The target is an RHS repeat-associated core domain-containing protein from Burkholderiales, and the sequence here may be only one domain of it. RHS proteins are large bacterial proteins, some of which carry toxins used against competing cells.

Target sequence: TNPIRFPGQYRDEETGLHYNRNRYYDPQTGRFVSKDPIGLSGGINVYQYAPNPTLWIDPLGLSGTDVYRAMKTGSDGLPIAEPTARGLGARPGVDIPVDSNGMVHPDTGGISVAPESARNLPTHRRPENLGGTGKDCACLLNTADLPKSLRYVRDSAKHGTIQPSASMSLSDYQAALGSTRDKWIKQ

The binder is a nanobody, a single antibody domain that reaches its target mainly through three loops, CDR1 to CDR3. Residues in both chains are numbered sequentially from the first one shown, not by an antibody scheme.

Starting binder sequence: QVQLQESGGGLVQAGGSLRLSCAASGTISNIRSMGWYRQAPGKEREFVATINRKGNTYYADSVKGRFTISRDNAKNTVYLQMNSLKPEDTAVYYCAVFLFTFSGDPYWGQGTQVTVSS

Structure prediction before any mutation:
């Protein structure tokens, strides 16, 4: 089930959220900027209890959660696409199980991200200026920028994954992750 | 820390059945998935079956229709019912538990031998 709280809007996995017309593209950061109601303390109704959880649809068209992953970056400031704990990619059999046909499946794993704040990264991945011991910078992505083949799933206050949206080959999943490379913003 | 206790392996004749169990204990909140893998002598460990946290199951083609994975969430136990066993199913079977953590490392059982004689 989806996490309880206010923590934000959850997207329709099939179609993505309807964008608010107030959403603007910021060419200096390479990401969309929106007025996001995710920060509202709206913990009235929580989805965790639903027998068949459903996603909330944002009626204003705002979407996405800011997520952070500590990754090696190249000289262009973008994360290095590689299947490591420090890269934009999934370690087969570690981050996500791979079946005998080379396929990966939803809800079995994915690359780890910290929702909402880089301070939610574990100590060993959190940069020193945030009290951690990590050598890599935190990279920020808004989940509204994920391709349809990927989806974000939050499983706790400090942890979520970027997963395949449907069963696909491992290579397709890795390519989908790599296609997000230019959407991460080095913090 | 997760500890895995496997049971149910043994010797069985072709066409027979076995039921493997794997109980997880310790710090086991946030299980992503549980699964079974096997390794025959001289071969790489191979995927057999997995069950995700929503209960959806996935199987290797070689076992589909003969093996059934299930779980008991109250006991954090995963099962593998193996029917119509064949000599090529002979292997050490390993339980794997994946948690939602940044480390991502799965926990593995010690393995249980399954031997299918003709």
């Amino acid at each position: 089930t989806n996490p309880i709280r206010f923590p934000g809007q959850y997207r329709d996995e099939e179609t993505g959220l309807h964008y608010n017309r107030n959403r603007y593209y910021d060419p200096q950061t390479g990401r969309f900027v929106s007025k996001d109601p995710i920060g509202l303390s709206g913990g009235i109704n929580v989805y965790q209890y639903a027998p068949n959880p459903t996603l909330w649809i944002d009626p204003l068209g705002l979407s996405g959660t800011d997520v952070y992953r500590a990754m090696k970056t190249g000289s262009d400031g973008l994360p290095i696409a590689e299947p490591t704990a420090r890269g934009l990619g999934a370690r087969p059999g570690v981050d996500i199980p791979v079946d005998s046909n080379g396929m990966v499946h939803p809800d079995t794993g994915g690359i780890s991200v910290a929702p909402e704040s880089a301070r939610n990264l574990p100590t060993h991945r959190r940069p020193e200026n945030l009290g951690g011991t990590g050598k890599d910078c935190a990279c920020l992505l808004n989940t509204a920028d994920l391709p349809k083949s990927l989806r974000y799933v939050r499983d706790s206050a400090k942890h979520g994954t970027i997963q395949p949206s449907a069963s696909m080959s491992l290579s397709d999943y890795q390519a989908a992750l790599g296609s997000t490379r230019d959407k991460w913003i080095k913090q | 820390q997760v500890q895995l206790q496997e049971s149910g392996g043994g010797l069985v004749q072709a066409g027979g059945s076995l039921r493997l169990s794997c109980a997880a204990s310790g710090t086991i909140s946030n299980i992503r998935s549980m699964g079974w893998y096997r390794q025959a002598p001289g071969k790489e460990r191979e995927f057999v079956a997995t069950i995700n946290r929503k209960g959806n199951t996935y199987y290797a083609d070689s076992v589909k229709g003969r093996f059934t994975i299930s779980r008991d969430n109250a006991k954090n136990t995963v099962y593998l019912q193996m029917n119509s066993l064949k000599p090529e199913d002979t292997a050490v079977y390993y339980c794997a538990v994946f948690l939602f953590t940044f480390s991502g490392d799965p926990y593995w059982g010690q393995g249980t031998q399954v031997t299918v004689s003709s």

The site on the target combines several surfaces. A loop from Arg91 to Asn101 offers greasy residues such as Val94, Ile96 and Pro97. A second loop, His105 to Gly109, carries the acidic Asp107. Beside them lie strands with Ser112, Val113, Ala114, Asp155, His159 and Thr161, and a short helix with His124 and Arg125. In the starting model, CDR1 and CDR2 face the second loop, while CDR3 spans the first loop and the strands.

Every structure and every verdict below is computed; nobody has measured binding. Each variant is compared with the parent, meaning the best design so far.

### Tyr58 to Met with Phe100 to Arg

Could a binder carrying both mutations attach to the target better than the parent does? In the parent, CDR2's Tyr58 lies against the target's His105, and CDR3's Phe100 packs against Asp155, His159 and Thr161.

No, it is predicted to attach far less well, and the parent stays. Neither new side chain settles into a reliable position in the model. Arg100 gives up an aromatic surface for a flexible charged chain, which may be part of the trouble, but the pair can't be separated here.

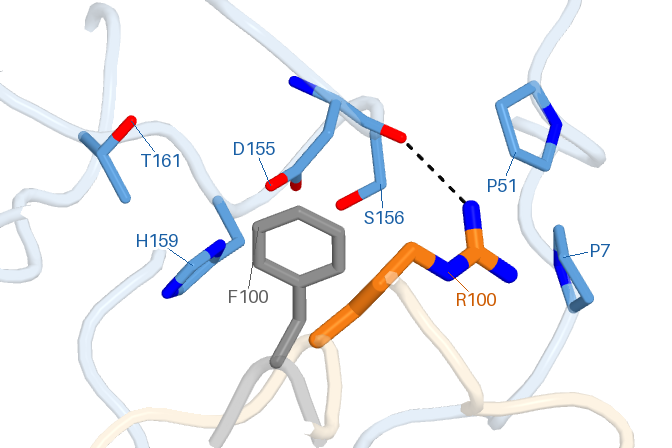
Phe100 (gray) to Arg (orange) in the binder, with the target's Asp155, His159 and Thr161 among the residues in blue. Throughout, dashed lines are the polar contacts of just the one model drawn; the text follows the consensus of the predictions, so the two can differ.

### Gly104 to Ser

Would ordering this mutation give a better binder than the parent? Gly104 sits in CDR3 and makes only slight contact with the target's Arg91, Val94 and Asp95.

Yes, a much better binder is predicted, and Ser104 joins the parent. The contacts don't explain the size of the gain: Ser104 grazes only Val94, and two hydrogen bonds from Arg32 and Ser103 disappear, while Phe98 gains packing on Ile96. One possible reason is that serine makes the loop less floppy than glycine does.

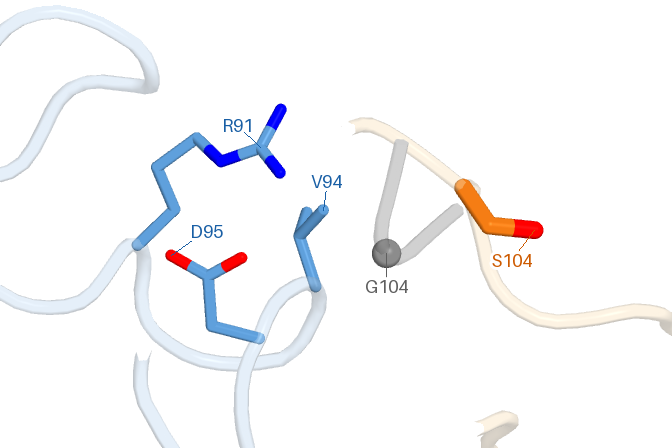
Gly104 to Ser in the binder, near the target's Arg91, Val94 and Asp95.

### Phe98 to Tyr

Does predicted binding rise when this CDR3 phenylalanine gains a hydroxyl group? Phe98 packs against the target's Gly93, Val94, Ile96 and Pro97.

No, it falls, so Phe98 stays. Tyr98 makes a hydrogen bond to the backbone of Gly93 and keeps most of the packing, but loses Ile96. Ser104 also comes to rest on Asp95. The likely lesson is that a polar group suits this greasy pocket poorly, even when it finds a hydrogen bond.

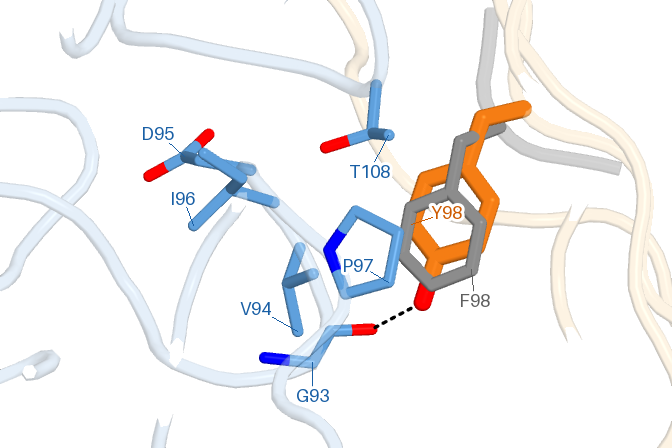
Phe98 to Tyr in the binder, with the target's Gly93, Val94, Ile96 and Pro97.

### Asn52 to Ser with Pro106 to Asn

Do these two mutations together help the binder hold the target better? The side chain of Asn52, in CDR2, hydrogen-bonds to the backbone of the target's Pro106 and packs on Asp107. The binder's own Pro106, in CDR3, packs on the target's Val94.

No, the variant is predicted to attach less well, and neither mutation is kept. Ser52 still touches Asp107 but loses the hydrogen bond. Asn106 gains one to the backbone of Val94, and Arg32 gains two, to the backbones of Val94 and Thr108. Meanwhile Phe98 lets go of Gly93, Val94 and Ile96. The new polar contacts probably don't repay that lost greasy packing, though the pair leaves the blame shared.

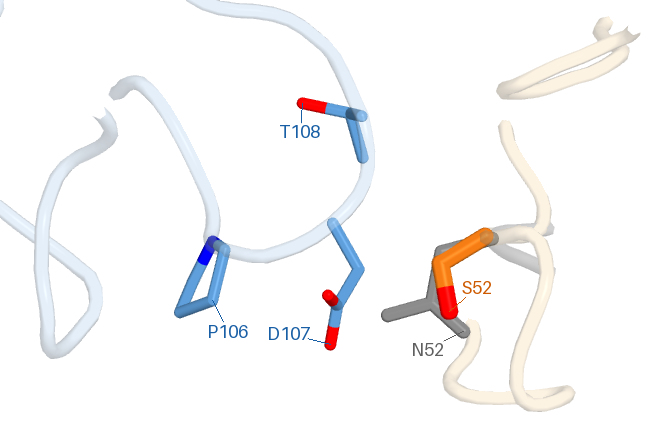
Asn52 to Ser in the binder, beside the target's Pro106, Asp107 and Thr108.

### Thr101 to Gln

Would this mutation be worth ordering over the parent? Thr101, in CDR3, meets the target through its backbone, which hydrogen-bonds to Ser112.

No, a much worse binder is predicted, and Thr101 remains. Gln101 has no trustworthy position in the model. Since the old contact came from the backbone, the likeliest problem is the longer side chain, which may not fit where the loop runs close to the target.

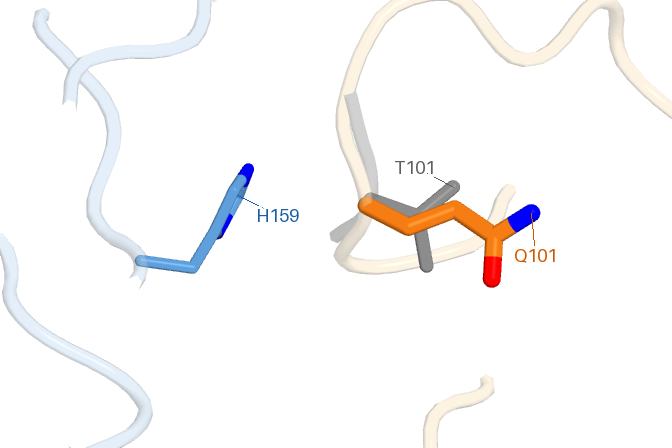
Thr101 to Gln in the binder, close to the target's His159.

### Asn52 to Ser with Ser103 to Asp

Does predicted binding rise when Ser52 is tried again, now beside a new acidic residue in CDR3? Asn52 has the contacts described earlier, with the target's Pro106 and Asp107. Ser103 only grazes Arg91 and His124.

Yes, it rises, and both mutations enter the parent. Asp103 hydrogen-bonds to His124, packs against it and forms a salt bridge with Arg125. Ser52 keeps its packing on Asp107 without the old hydrogen bond, and Lys54 loses its salt bridge with Asp107. A negative charge facing a basic patch is the natural explanation, but the two mutations were not tested apart.

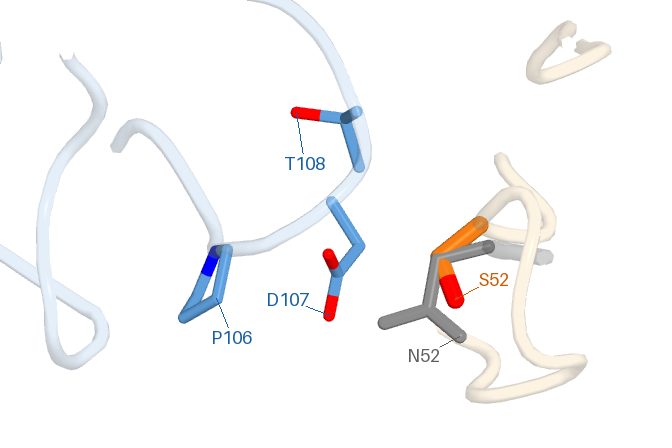
Asn52 to Ser in the binder, beside the target's Pro106, Asp107 and Thr108.

### Arg32 to Ser with Arg53 to His

Can the binder attach better with two arginines replaced? Arg32, in CDR1, has no lasting contact in the current parent. Arg53, in CDR2, makes a salt bridge and a backbone-to-backbone hydrogen bond with the target's Asp107.

Yes, it is predicted to attach better, and both mutations are carried forward. The side chain of Ser32 hydrogen-bonds to the backbone of Thr108, His53 packs on Asp107, and Lys54 regains its salt bridge with Asp107. Perhaps one basic partner is enough for that acid. Which mutation matters more remains open.

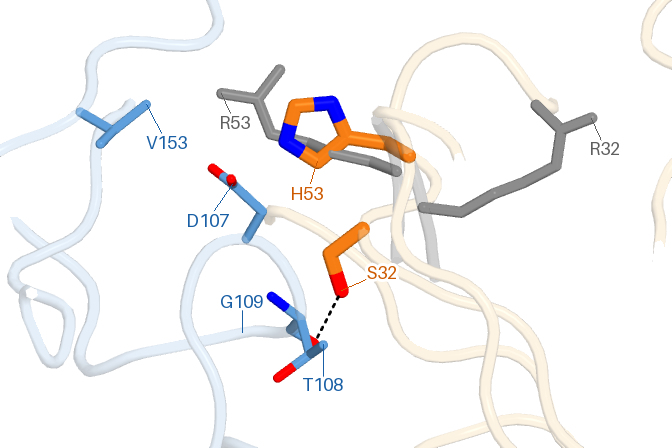
Arg32 to Ser and Arg53 to His in the binder, near the target's Asp107, Thr108 and Gly109.

### Tyr58 to Arg with Phe98 to Arg

Would a binder with arginine at both positions be a better one to order? Tyr58 packs on the target's His105, and Phe98 on Gly93, Val94, Ile96 and Pro97.

No, a far worse binder is predicted, and the parent is unchanged. Neither arginine finds a dependable place. Putting a charge where Phe98 met greasy residues is a plausible cause, although Arg58 may contribute too.

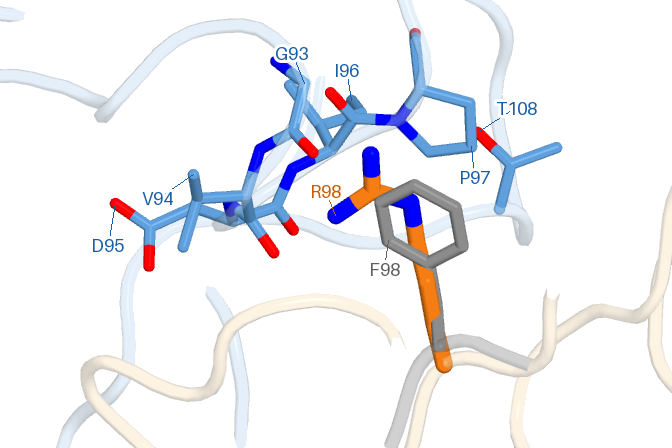
Phe98 to Arg in the binder, laid onto the earlier design's pose, with the target's Gly93, Val94, Ile96 and Pro97.

### Thr101 to Gly

Does predicted binding rise when the side chain at 101 is removed altogether? The backbone of Thr101 now hydrogen-bonds to both Ser112 and His159 of the target.

No, it stays about flat, and Thr101 is kept. Gly101 makes the same two backbone hydrogen bonds, and the backbone of Ser104 adds one to Arg91. This suggests that the threonine side chain contributes little here.

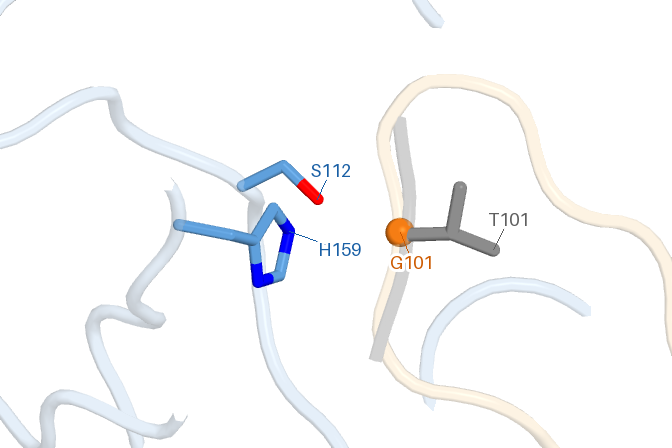
Thr101 to Gly in the binder, with the target's Ser112 and His159.

### Ser33 to Lys with Asp105 to Glu

Might the binder grip better with these two longer side chains? Ser33, in CDR1, packs on the target's Thr108 and uses its side chain to hydrogen-bond to that residue's backbone. Asp105, in CDR3, forms a salt bridge with Arg91.

No, it is predicted to attach far less well, and neither mutation is kept. Both new residues lack a reliable position. Glu105 preserves the negative charge, so the bulk and charge of Lys33 at a close contact are the stronger suspects, but this pair alone can't prove it.

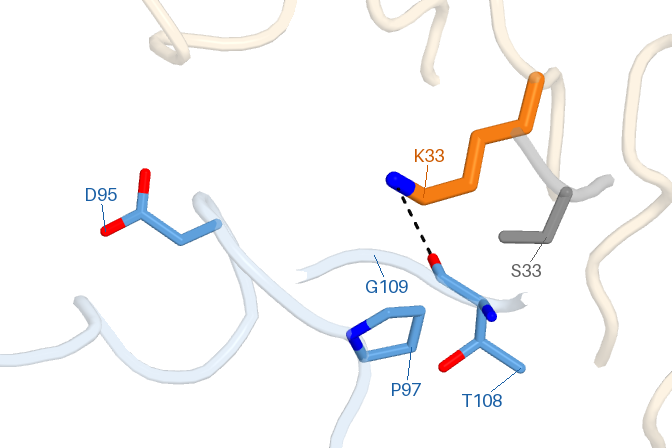
Ser33 to Lys in the binder, near the target's Asp95, Pro97, Thr108 and Gly109.

### Ser104 to Lys with Pro106 to Ser

Would this pair of CDR3 mutations make a better binder than the parent? Ser104 grazes the target's Arg91 and Val94, while the binder's Pro106 packs on Val94.

No, a worse binder is predicted, and the parent stands. Lys104 finds no lasting contact. Ser106 still packs on Val94, and its side chain hydrogen-bonds to the backbone of Gly93, but Asp103 loses its salt bridge with Arg125. Adding a positive charge near Arg91 may be unhelpful, though Ser106 could share the fault.

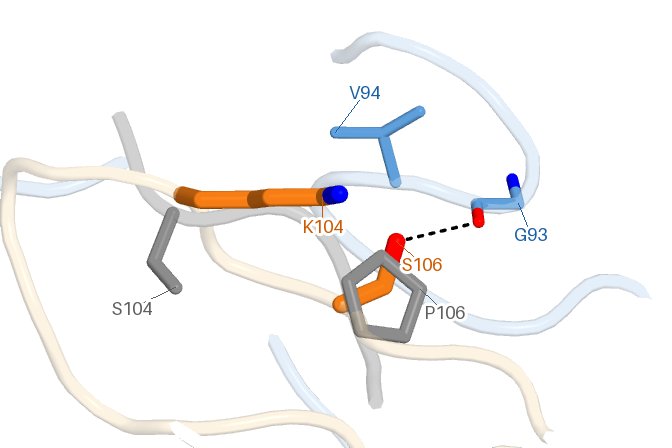
Ser104 to Lys and Pro106 to Ser in the binder, by the target's Gly93 and Val94.

### Lys54 to Ser with Asp105 to Pro

Does predicted binding rise when two charged residues are removed at once? Lys54, in CDR2, packs on and forms a salt bridge with the target's Asp107, but lies near the like-charged Arg151. Asp105 forms a salt bridge with Arg91.

No, it stays about level, and the parent is retained. Ser54 hydrogen-bonds to Asp107 through both backbone and side chain, and His53 adds a backbone-to-backbone bond. Pro105 only skims Val94, but Asp103 now pairs with Arg91, and Phe102 reaches Arg125. These replacements probably offset the lost salt bridges.

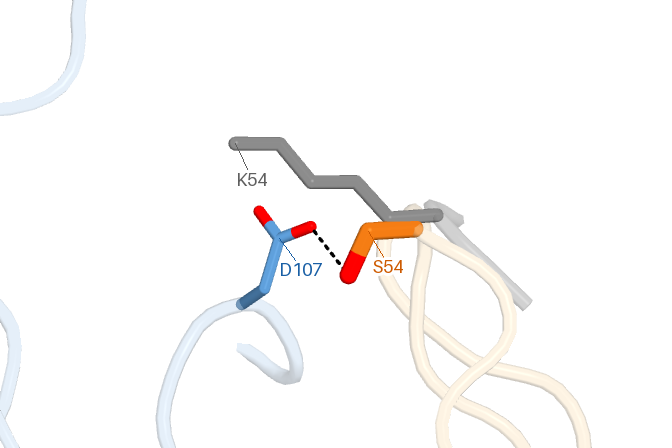
Lys54 to Ser in the binder, facing the target's Asp107.

### Ser33 to Tyr

Does a large aromatic residue at 33 help the binder hold on? Ser33 still packs on the target's Thr108 and hydrogen-bonds to its backbone.

No, it is predicted to hold far less well, so Ser33 stays. Tyr33 packs on Pro97 and Thr108, but contacts around it vanish: Ser32 loses its hydrogen bond to Thr108, Phe47 its packing on Ser100, and His53 its packing on Asp107. The side chain is probably too bulky for this close fit.

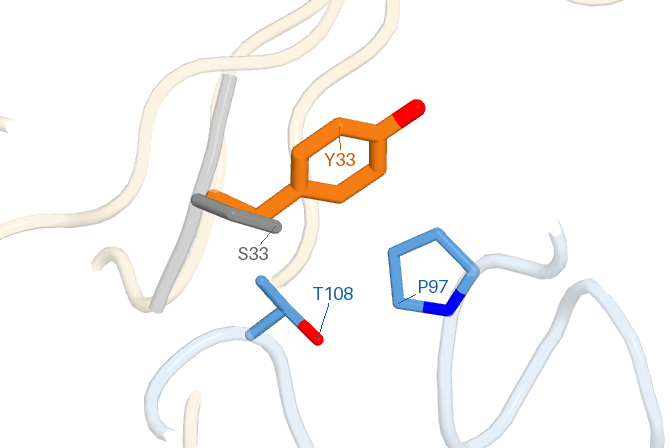
Ser33 to Tyr in the binder, with the target's Pro97 and Thr108.

### Phe102 to Asn

Would swapping this CDR3 aromatic for a small polar residue yield a better binder? Phe102 packs across the target's Ser112, Val113, Ala114, Leu121, Pro122 and His159.

No, a much worse binder is predicted, and Phe102 is kept. Asn102 packs only on Ser112 and Pro122, with a backbone hydrogen bond to His159, while Asp103 gains packing on Arg125. Losing a broad greasy surface is the likely cause.

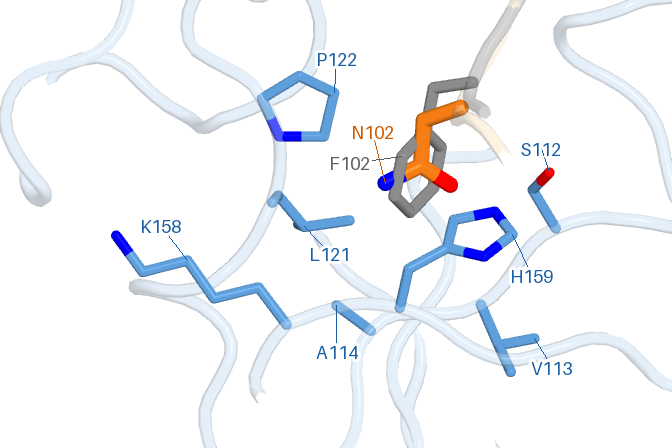
Phe102 to Asn in the binder, among the target's Val113, Ala114, Leu121, Pro122 and His159.

### Ser33 to Leu

Does predicted binding rise with a greasy, non-aromatic side chain at 33? The parent's Ser33 has the same packing and hydrogen bond at Thr108 as before.

No, it falls sharply, and Ser33 remains. Leu33 packs on Pro97 and Thr108, and Tyr58 also reaches Thr108. Yet Ser32 loses its hydrogen bond there, Phe98 loses Ile96, and Phe100 loses Thr161. As with tyrosine, size looks like the problem.

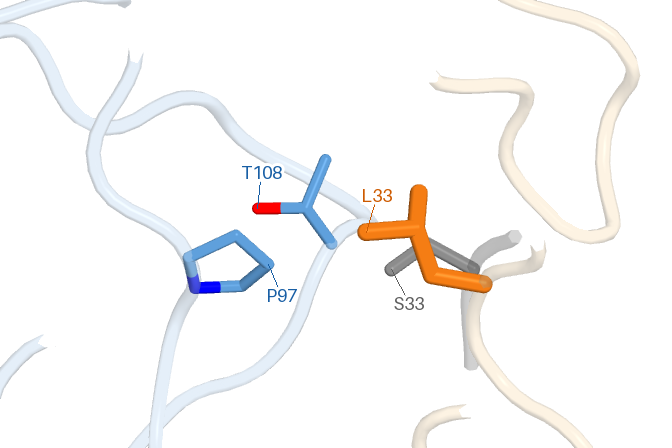
Ser33 to Leu in the binder, with the target's Pro97 and Thr108.

### Tyr58 to Trp

Could a larger aromatic at 58 improve the binder's hold? Tyr58 packs on the target's His105.

No, the predicted hold is about the same, and Tyr58 stays. Trp58 packs on His105 and Thr108 and adds a hydrogen bond to His105. These extra contacts bring no predicted gain, and the model doesn't show why.

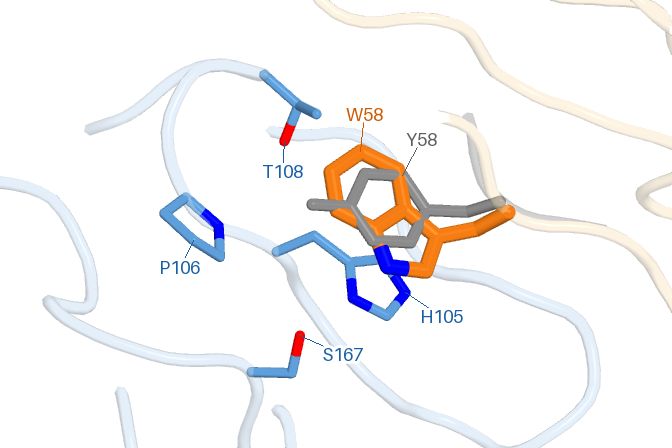
Tyr58 to Trp in the binder, near the target's His105, Pro106 and Thr108.

### What this target wants from a binder

The best design overall is the parent formed when Arg32 to Ser and Arg53 to His joined Gly104 to Ser, Asn52 to Ser and Ser103 to Asp. It is predicted to bind far better than the starting binder.

Final binder sequence: QVQLQESGGGLVQAGGSLRLSCAASGTISNISSMGWYRQAPGKEREFVATISHKGNTYYADSVKGRFTISRDNAKNTVYLQMNSLKPEDTAVYYCAVFLFTFDSDPYWGQGTQVTVSS

The predictions favor large, greasy aromatics in CDR3. Phe102 covers the strand surface and Phe98 the Val94 to Pro97 stretch; asparagine at 102 and even tyrosine at 98 cost predicted binding. Phe100 probably belongs with them, though its only replacement, arginine, came with a second mutation.

Position 33 favors a small residue: tyrosine and leucine each fail badly alone, and lysine does so in a pair. Position 101 works through its backbone, so threonine or glycine serves, but glutamine does not. At 104, serine clearly beats glycine, while lysine appeared only in a losing pair. An aromatic suits position 58, where tyrosine and tryptophan come out level.

Charge should match the target. An acid at 103 suits His124 and Arg125, and Lys54 suits Asp107, though the evidence for each comes from paired mutations. Lys54 and Asp105 were replaced together without predicted loss, so neither looks indispensable. Above all, the predictions advise against bulk at 33 and against trading the CDR3 aromatics for polar or charged side chains.

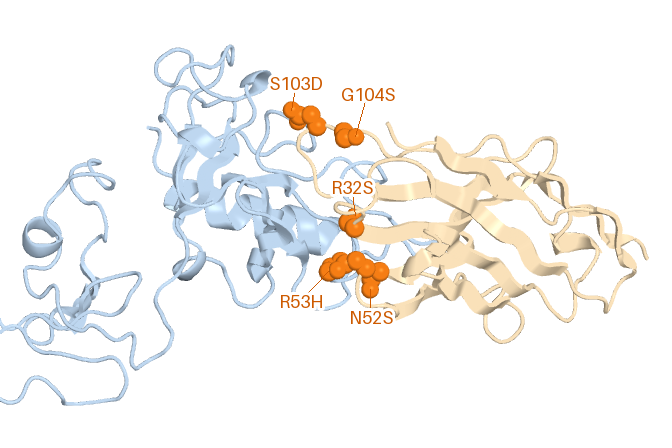
The whole final complex, with the target in pale blue, the binder in pale orange, and the side chains that differ from the start as orange spheres.